How can one small protein surface be gripped when it offers both greasy patches and charged side chains? Nonpolar contacts favor close, water-excluding packing, while arginines and acids need partners of opposite charge or good hydrogen bonds. A binder here must satisfy both demands at once.

The target is ferrous iron transport protein A from Verrucomicrobia bacterium ADurb.Bin122, possibly only one domain of it. The binder is a nanobody, numbered sequentially along its chain. Every structure and every verdict on binding below is computed; nothing has been measured in the laboratory.

Target sequence: MTTPTSAPSVLAGQPVGTRVRITAIDLPPDILQRLLEMGLAIGAECIVVRYAPLGDPLQIRVRGSNLAIRRSEAACIHVAAAS

Starting nanobody: QVQLQESGGGLVMTGGSLRLSCAVSGRTSSVKTMAWFRQAPGKEREFVSGMSLVIGSTYSADSVKDRFTISRDKTKNTVYLQMNSLKPEDTAVYYCAALTVPFLSPTPRESDFDYWGQGTQVTVSS

A model of the two together, with the target as the first chain:
Amino acid sequence: MTTPTSAPSVLAGQPVGTRVRITAIDLPPDILQRLLEMGLAIGAECIVVRYAPLGDPLQIRVRGSNLAIRRSEAACIHVAAAS
Amino acid sequence: QVQLQESGGGLVMTGGSLRLSCAVSGRTSSVKTMAWFRQAPGKEREFVSGMSLVIGSTYSADSVKDRFTISRDKTKNTVYLQMNSLKPEDTAVYYCAALTVPFLSPTPRESDFDYWGQGTQVTVSS
């Protein structure tokens, strides 16, 4: 064990209601650009709003607007707790 | 509340064309994503074509991408599916589906969508 990290350290699987800050996005350029166009950028805070009934996609709120993202994409978005 | 109504289905010969319409009513400004799915007898509902109403980008399943075109008439709150070069395997009930949030996925699934129309039958005969 090298560095204790609160699990999970990615957006996927964060509990509903959790507020996180995006620290890195490790996704291909075409997917990254689409997420950026929807307002999901490094440094943004977001809140997990809900998961669809099968656990995918998840809905988050960023600056007052909701968006849905695929769980596999959220697994490549790194986060830290916001305050 | 969002409500969807498909129209334009019917019987057509192989090689023919049809244009399906999906009229959106209720809270029409809340709709951010639209898609067409289809279900052939004995098969699961499968994605056909979809569109982001926020950025205007479109996606289509590989089996139809050079024959079917999704489009929008914003003034009529209507999304269309232009189907050309129809084949017997295109026979299915066609459904339109919607979300009230942006969702740009190259692999949309039935479970991703919250609002659905009742469907319109397309039958392609030889």

In the starting model, the third binding loop, CDR3, does most of the work. Binder F103 lies against target P57, A68, I69 and R70, while binder D112 forms a salt bridge with target R70. Each round changes the best design so far, which at first is this one.

What is the expected affinity change for the P106D variant, which puts an acid in the middle of CDR3?

Prediction: An increase. P106D becomes the best design so far. Neither P106 nor D106 holds a steady contact with the target, so the contacts do not explain the gain. A negative charge near target R34 may help, but that is only an inference.

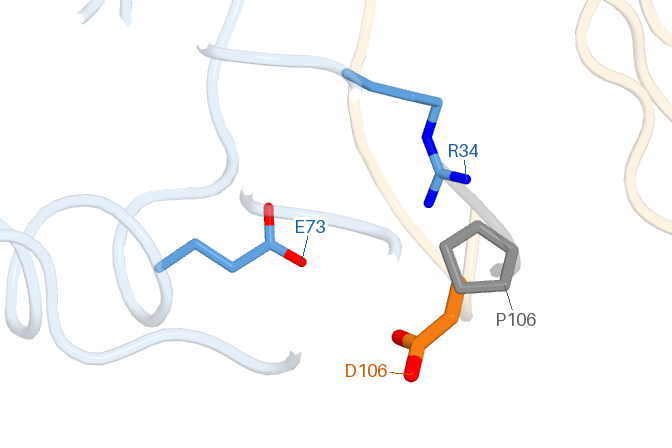
P106D, with the old side chain in gray, the new one in orange and target residues R34 and E73 in blue. In every panel, a dashed line is a polar contact in that particular model; only those that persist from model to model count as bonds in the text.

I'm tempted to drop the R109K, D112R double variant from the panel. Would that mean missing a better binder?

Prediction: No, drop it; binding declines by a large margin. In CDR3, R109 pairs with target D56 despite sitting near the like charge of R70, and D112 touches P57 and pairs with R70. The model finds no reliable pose for the variant. D112R probably sets two positive charges against each other, though this round cannot separate the two mutations.

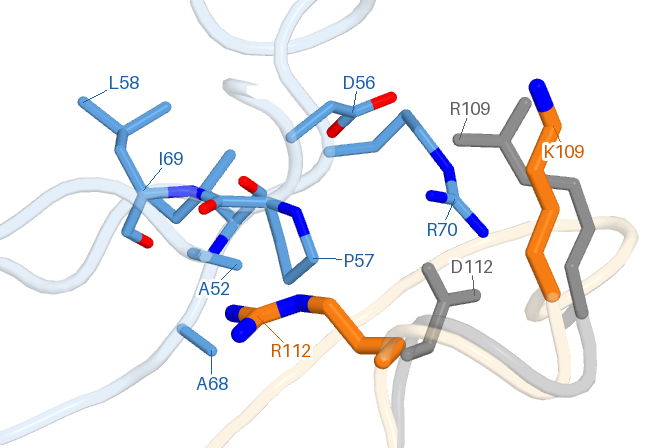
D112R and R109K laid onto the earlier design's pose, with target residues including D56, P57 and R70.

Could D112R, this time alone, weaken the interaction with the target?

Prediction: Yes, it likely weakens it greatly. The same contacts with P57 and R70 are at stake, and again no dependable pose emerges. Reversing the charge opposite target R70 is a likely reason. D112R is enough by itself for a large predicted loss, which leaves the effect of R109K unknown.

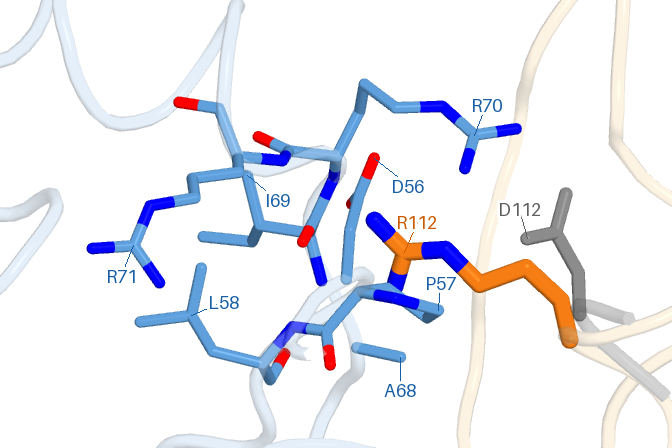
D112R laid onto the earlier design's pose, with target residues including D56, P57 and R70.

What is the expected affinity change for the D112N variant, which keeps the side chain's size but removes its charge?

Prediction: A large decrease. D112 has its salt bridge to target R70 and its contact with P57; the asparagine variant yields no pose worth trusting. Asparagine is polar but neutral, so it cannot replace the salt bridge, and that probably matters here.

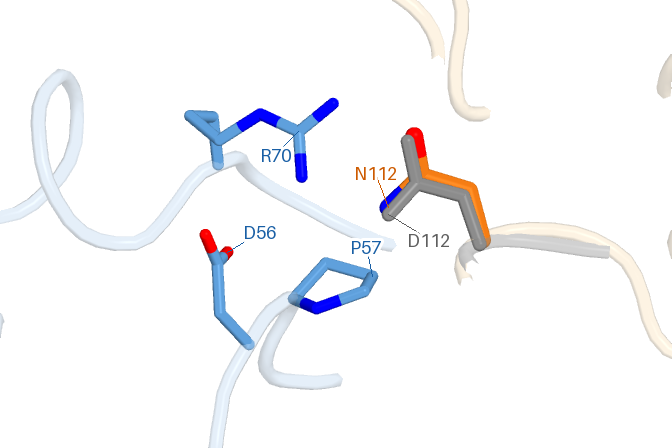
D112N laid onto the earlier design's pose, with target residues D56, P57 and R70.

I'm tempted to drop S105I, another CDR3 mutation, from the panel. Would that mean missing a better binder?

Prediction: No, drop it; binding declines sharply. S105 hydrogen-bonds to target R70 in the best design so far, whereas the isoleucine variant has no well-defined pose. Isoleucine's side chain is bulkier and cannot form hydrogen bonds, which plausibly accounts for the loss.

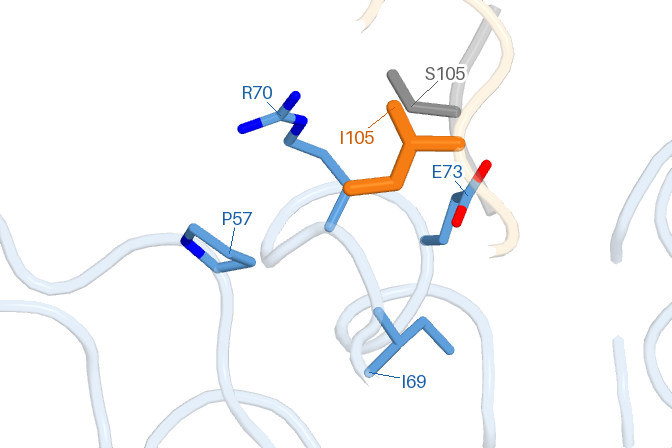
S105I, with target residues P57, I69, R70 and E73.

Could Y59N in CDR2, combined with P108A in CDR3, weaken the interaction with the target?

Prediction: Yes, it likely weakens it. Y59 hydrogen-bonds to target R34 and rests against it; N59 has no steady contact. Position 108 only grazes R70 before and after, while T107 gains a hydrogen bond to R70. Losing the large aromatic side chain at 59 is a plausible cause, but the mutations were tested together.

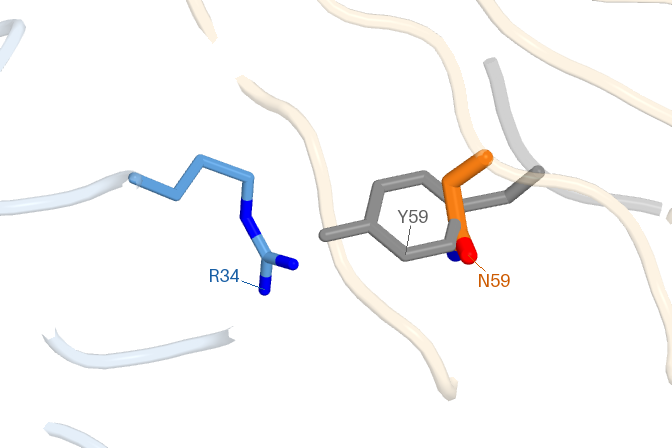
Y59N, with target residue R34.

What is the expected affinity change for the I55Y, L104M variant, which alters CDR2 and CDR3 together?

Prediction: A decrease. Residue 55 touches target M38 either way. L104 leans on R34, and M104 reaches both R34 and M38, yet Y59 no longer rests against R34. That lost contact may outweigh the gain, but neither mutation can be blamed separately.

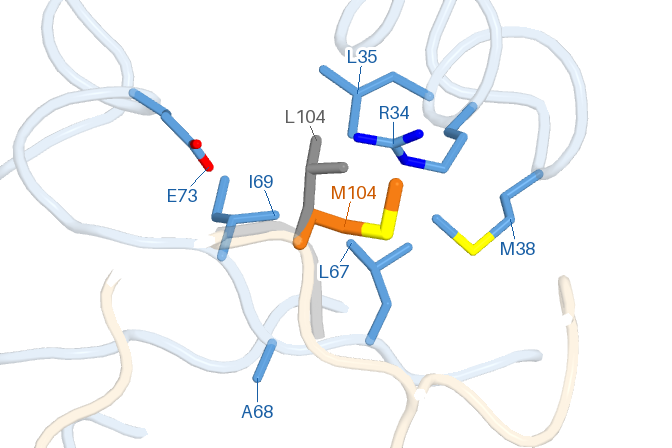
L104M, with target residues including R34, M38, L67 and I69.

I'm tempted to drop L104I from the panel. Would that mean missing a better binder?

Prediction: No, drop it; binding declines. L104 sits against target R34, but I104 only brushes it, and Y59 loses its packing there too. The two side chains are equally greasy and similar in size, so the difference in shape probably matters.

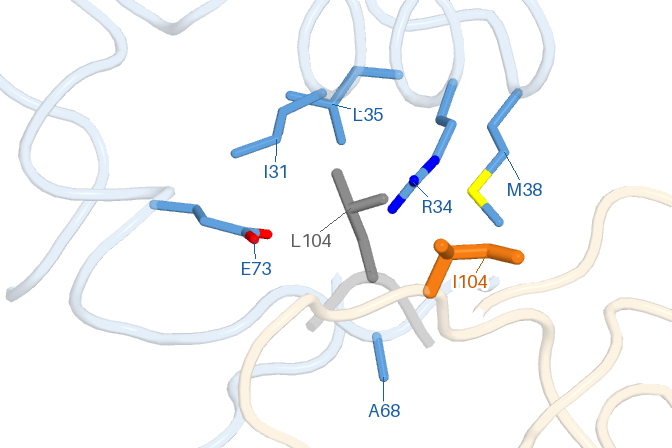
L104I, with target residues including I31, R34, L35 and M38.

Could Y59I in CDR2, paired with F103P in CDR3, weaken the interaction with the target?

Prediction: Yes, it likely weakens it greatly. The variant has no convincing pose. Y59 had bonded to and packed against target R34, while F103 covered P57, A68, I69 and R70. Both mutations remove an aromatic ring, a likely cost, but their shares cannot be separated.

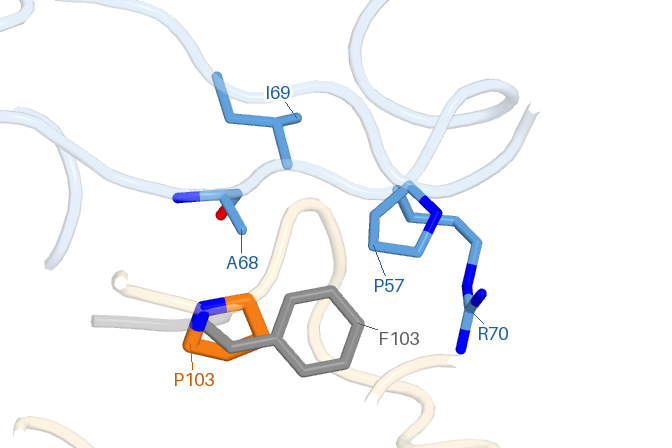
F103P laid onto the earlier design's pose, with target residues P57, A68, I69 and R70.

What is the expected affinity change for the I55F variant, a single mutation in CDR2?

Prediction: An increase. I55F joins P106D in the best design so far. I55 touches only target M38; F55 also reaches R34 and L67. L104 gains contacts with I69 and E73, and R109 now lies against R70, although Y59 gives up its packing on R34. The larger, aromatic side chain probably helps by covering more of the surface.

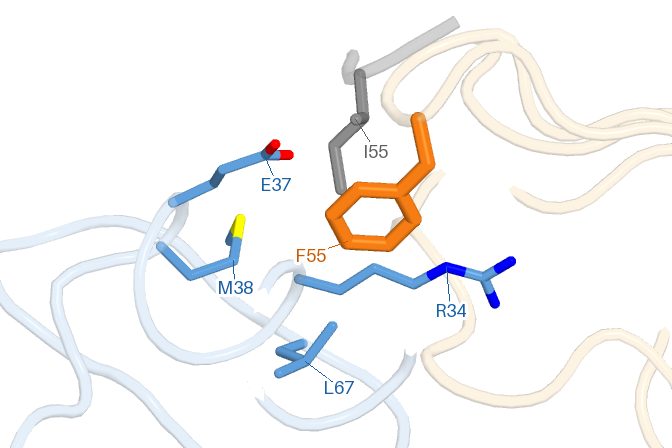
I55F, with target residues R34, E37, M38 and L67.

I'm tempted to drop the L99A, E110P variant from the panel, with both mutations in CDR3. Would that mean missing a better binder?

Prediction: No, it binds about the same, so the best design so far stands. Neither position has a steady target contact before or after. Elsewhere, V101 loses N66, F103 loses P57 and R109 loses its packing on R70. Those losses alone might have led one to expect a predicted decline, so the contacts do not explain this result.

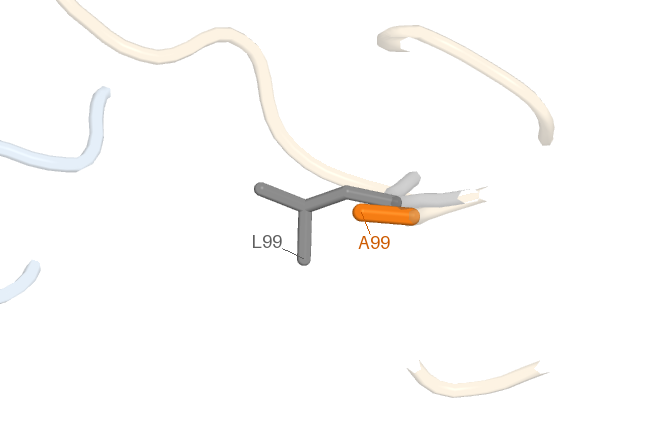
L99A, with no target residue close enough to be drawn.

Could F55I and F103M together weaken the interaction with the target?

Prediction: Yes, it likely weakens it greatly. F55 touches target R34, M38 and L67, while I55 keeps only the first two. F103 touches P57, A68 and R70, but M103 loses R70. Replacing two aromatic rings with smaller or more flexible side chains probably costs contact, though the round cannot say which swap costs more.

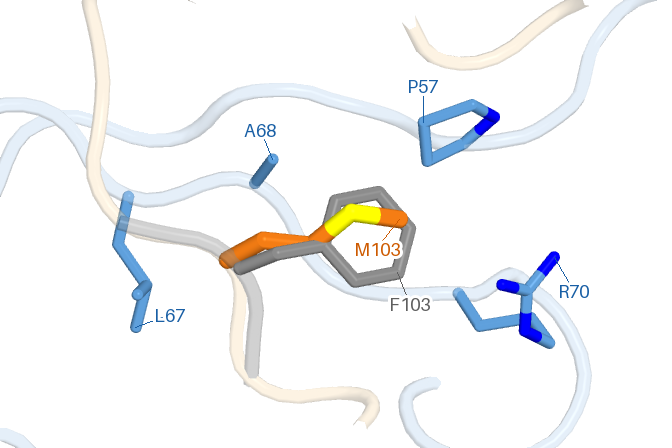
F103M, with target residues P57, L67, A68 and R70.

What is the expected affinity change for the T33I variant, a mutation in CDR1?

Prediction: A decrease. Neither T33 nor I33 has a steady contact with the target, so the interface offers no explanation. An indirect effect within the nanobody is possible, but nothing here demonstrates one.

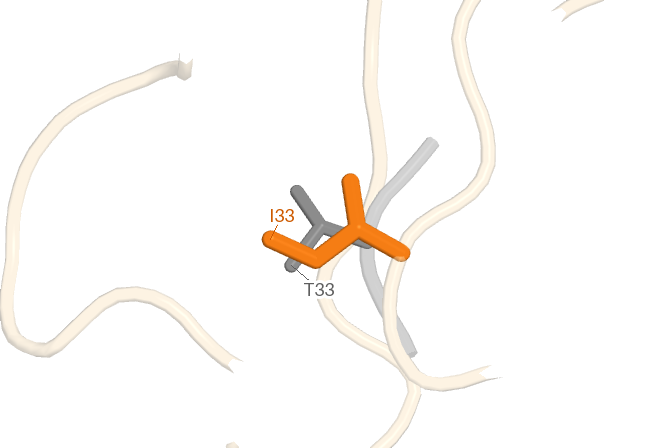
T33I, with no target residue close enough to be drawn.

I'm tempted to drop the P108K, S111E variant from the panel, with both mutations in CDR3. Would that mean missing a better binder?

Prediction: Yes, keep it; it binds better. Both mutations join P106D and I55F in the best design so far. P108 lightly touches target R70, K108 has no steady contact, and position 111 has none either way. The contacts therefore do not explain the gain, and it cannot be assigned to either mutation.

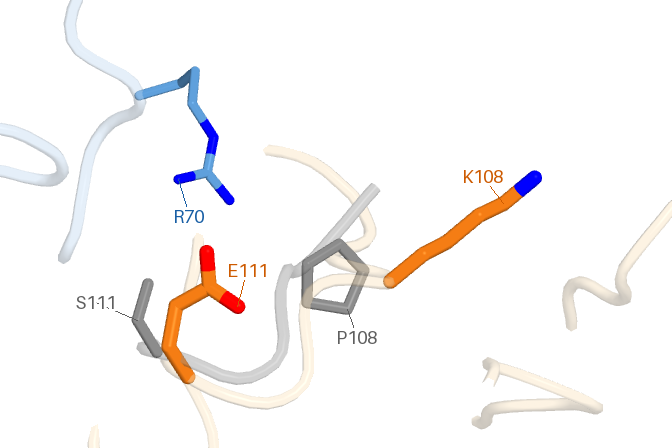
P108K and S111E, with target residue R70.

Could P102V and D112W, both in CDR3, weaken the interaction with the target?

Prediction: Yes, it likely weakens it. V102 keeps P102's contact with target M38 and its backbone-to-backbone hydrogen bond with A68, and adds L67. W112 touches A52 and P57 but gives up the salt bridge to R70. R109 also loses its salt bridge to D56, and V101 loses Q59 and N66. The lost charge pairing is a likely cause, although the mutations came together.

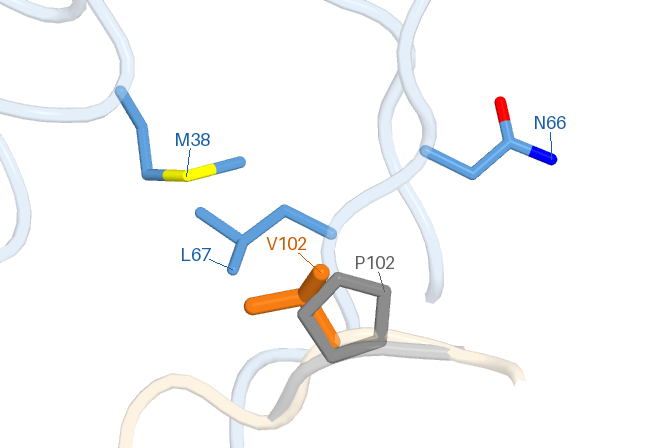
P102V, with target residues M38, N66 and L67.

What is the expected affinity change for the D106E variant, which lengthens the acid in CDR3?

Prediction: A decrease. In the best design so far, D106 forms a salt bridge with target R34; E106 has no steady contact. P102 gains L67, and R109's side chain gains a hydrogen bond to the backbone of D56, without rescuing the result. The charge is unchanged, so side-chain length probably matters.

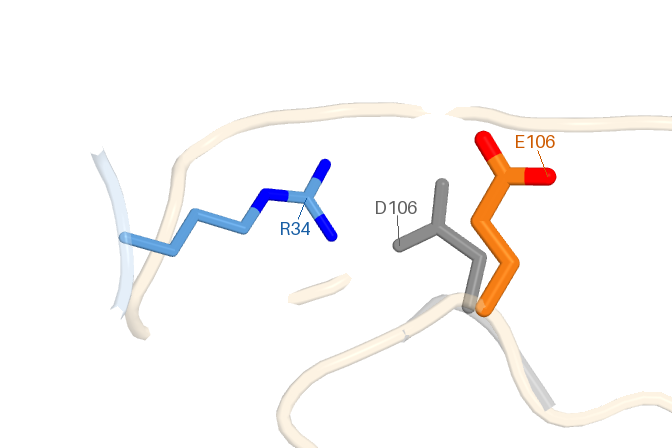
D106E, with target residue R34.

I'm tempted to drop the F55S, L104I variant from the panel. Would that mean missing a better binder?

Prediction: No, drop it; binding declines by a large margin. F55 covers target R34 and M38, while S55 has no steady contact. L104 touches I31, R34, L35 and I69; I104 swaps R34 for E73 and loses the backbone hydrogen bond to R34, but keeps the one with A68. P102 gains L67. Small, polar serine is probably a poor substitute for phenylalanine here, though L104I may share the blame.

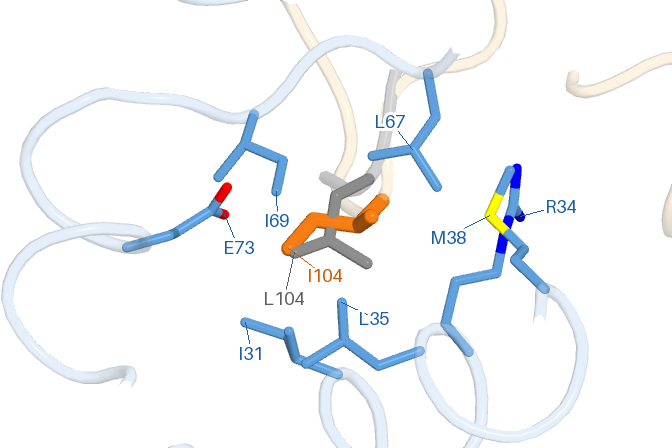
L104I, with target residues including I31, R34, L35 and I69.

Which design is the overall best?

Prediction: The one carrying P106D, I55F, P108K and S111E, which is expected to bind far better than the starting nanobody.

Final nanobody: QVQLQESGGGLVMTGGSLRLSCAVSGRTSSVKTMAWFRQAPGKEREFVSGMSLVFGSTYSADSVKDRFTISRDKTKNTVYLQMNSLKPEDTAVYYCAALTVPFLSDTKREEDFDYWGQGTQVTVSS

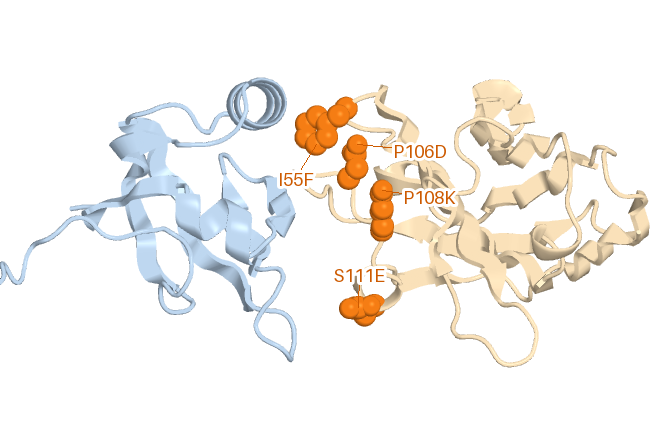
The whole final complex, with the target in pale blue, the binder in pale orange and the side chains that differ from the start as orange spheres.

What does this target want from a binder?

Prediction: The models favor an acid at binder position 112, facing target R70: arginine and asparagine each fare far worse there alone, and tryptophan does no better in a pair. They favor aspartate at 106, where it can pair with R34; the longer glutamate loses that contact. Serine suits 105, where greasy isoleucine is costly.

For the nonpolar surface, phenylalanine at 55 improves on isoleucine, and leucine at 104 is preferred to isoleucine. Phenylalanine at 103 also looks valuable, and tyrosine at 59 may be, but their replacements were tested only in pairs. R109 pairs with D56, yet whether lysine could serve there remains open.

The predictions advise against removing the negative charge at 112, shrinking the aromatic side chain at 55, or assuming that similar side chains are interchangeable. They also warn that contacts are not the whole story: T33I is predicted to hurt without touching the target, while P108K and S111E are predicted to help together for reasons the interface does not reveal.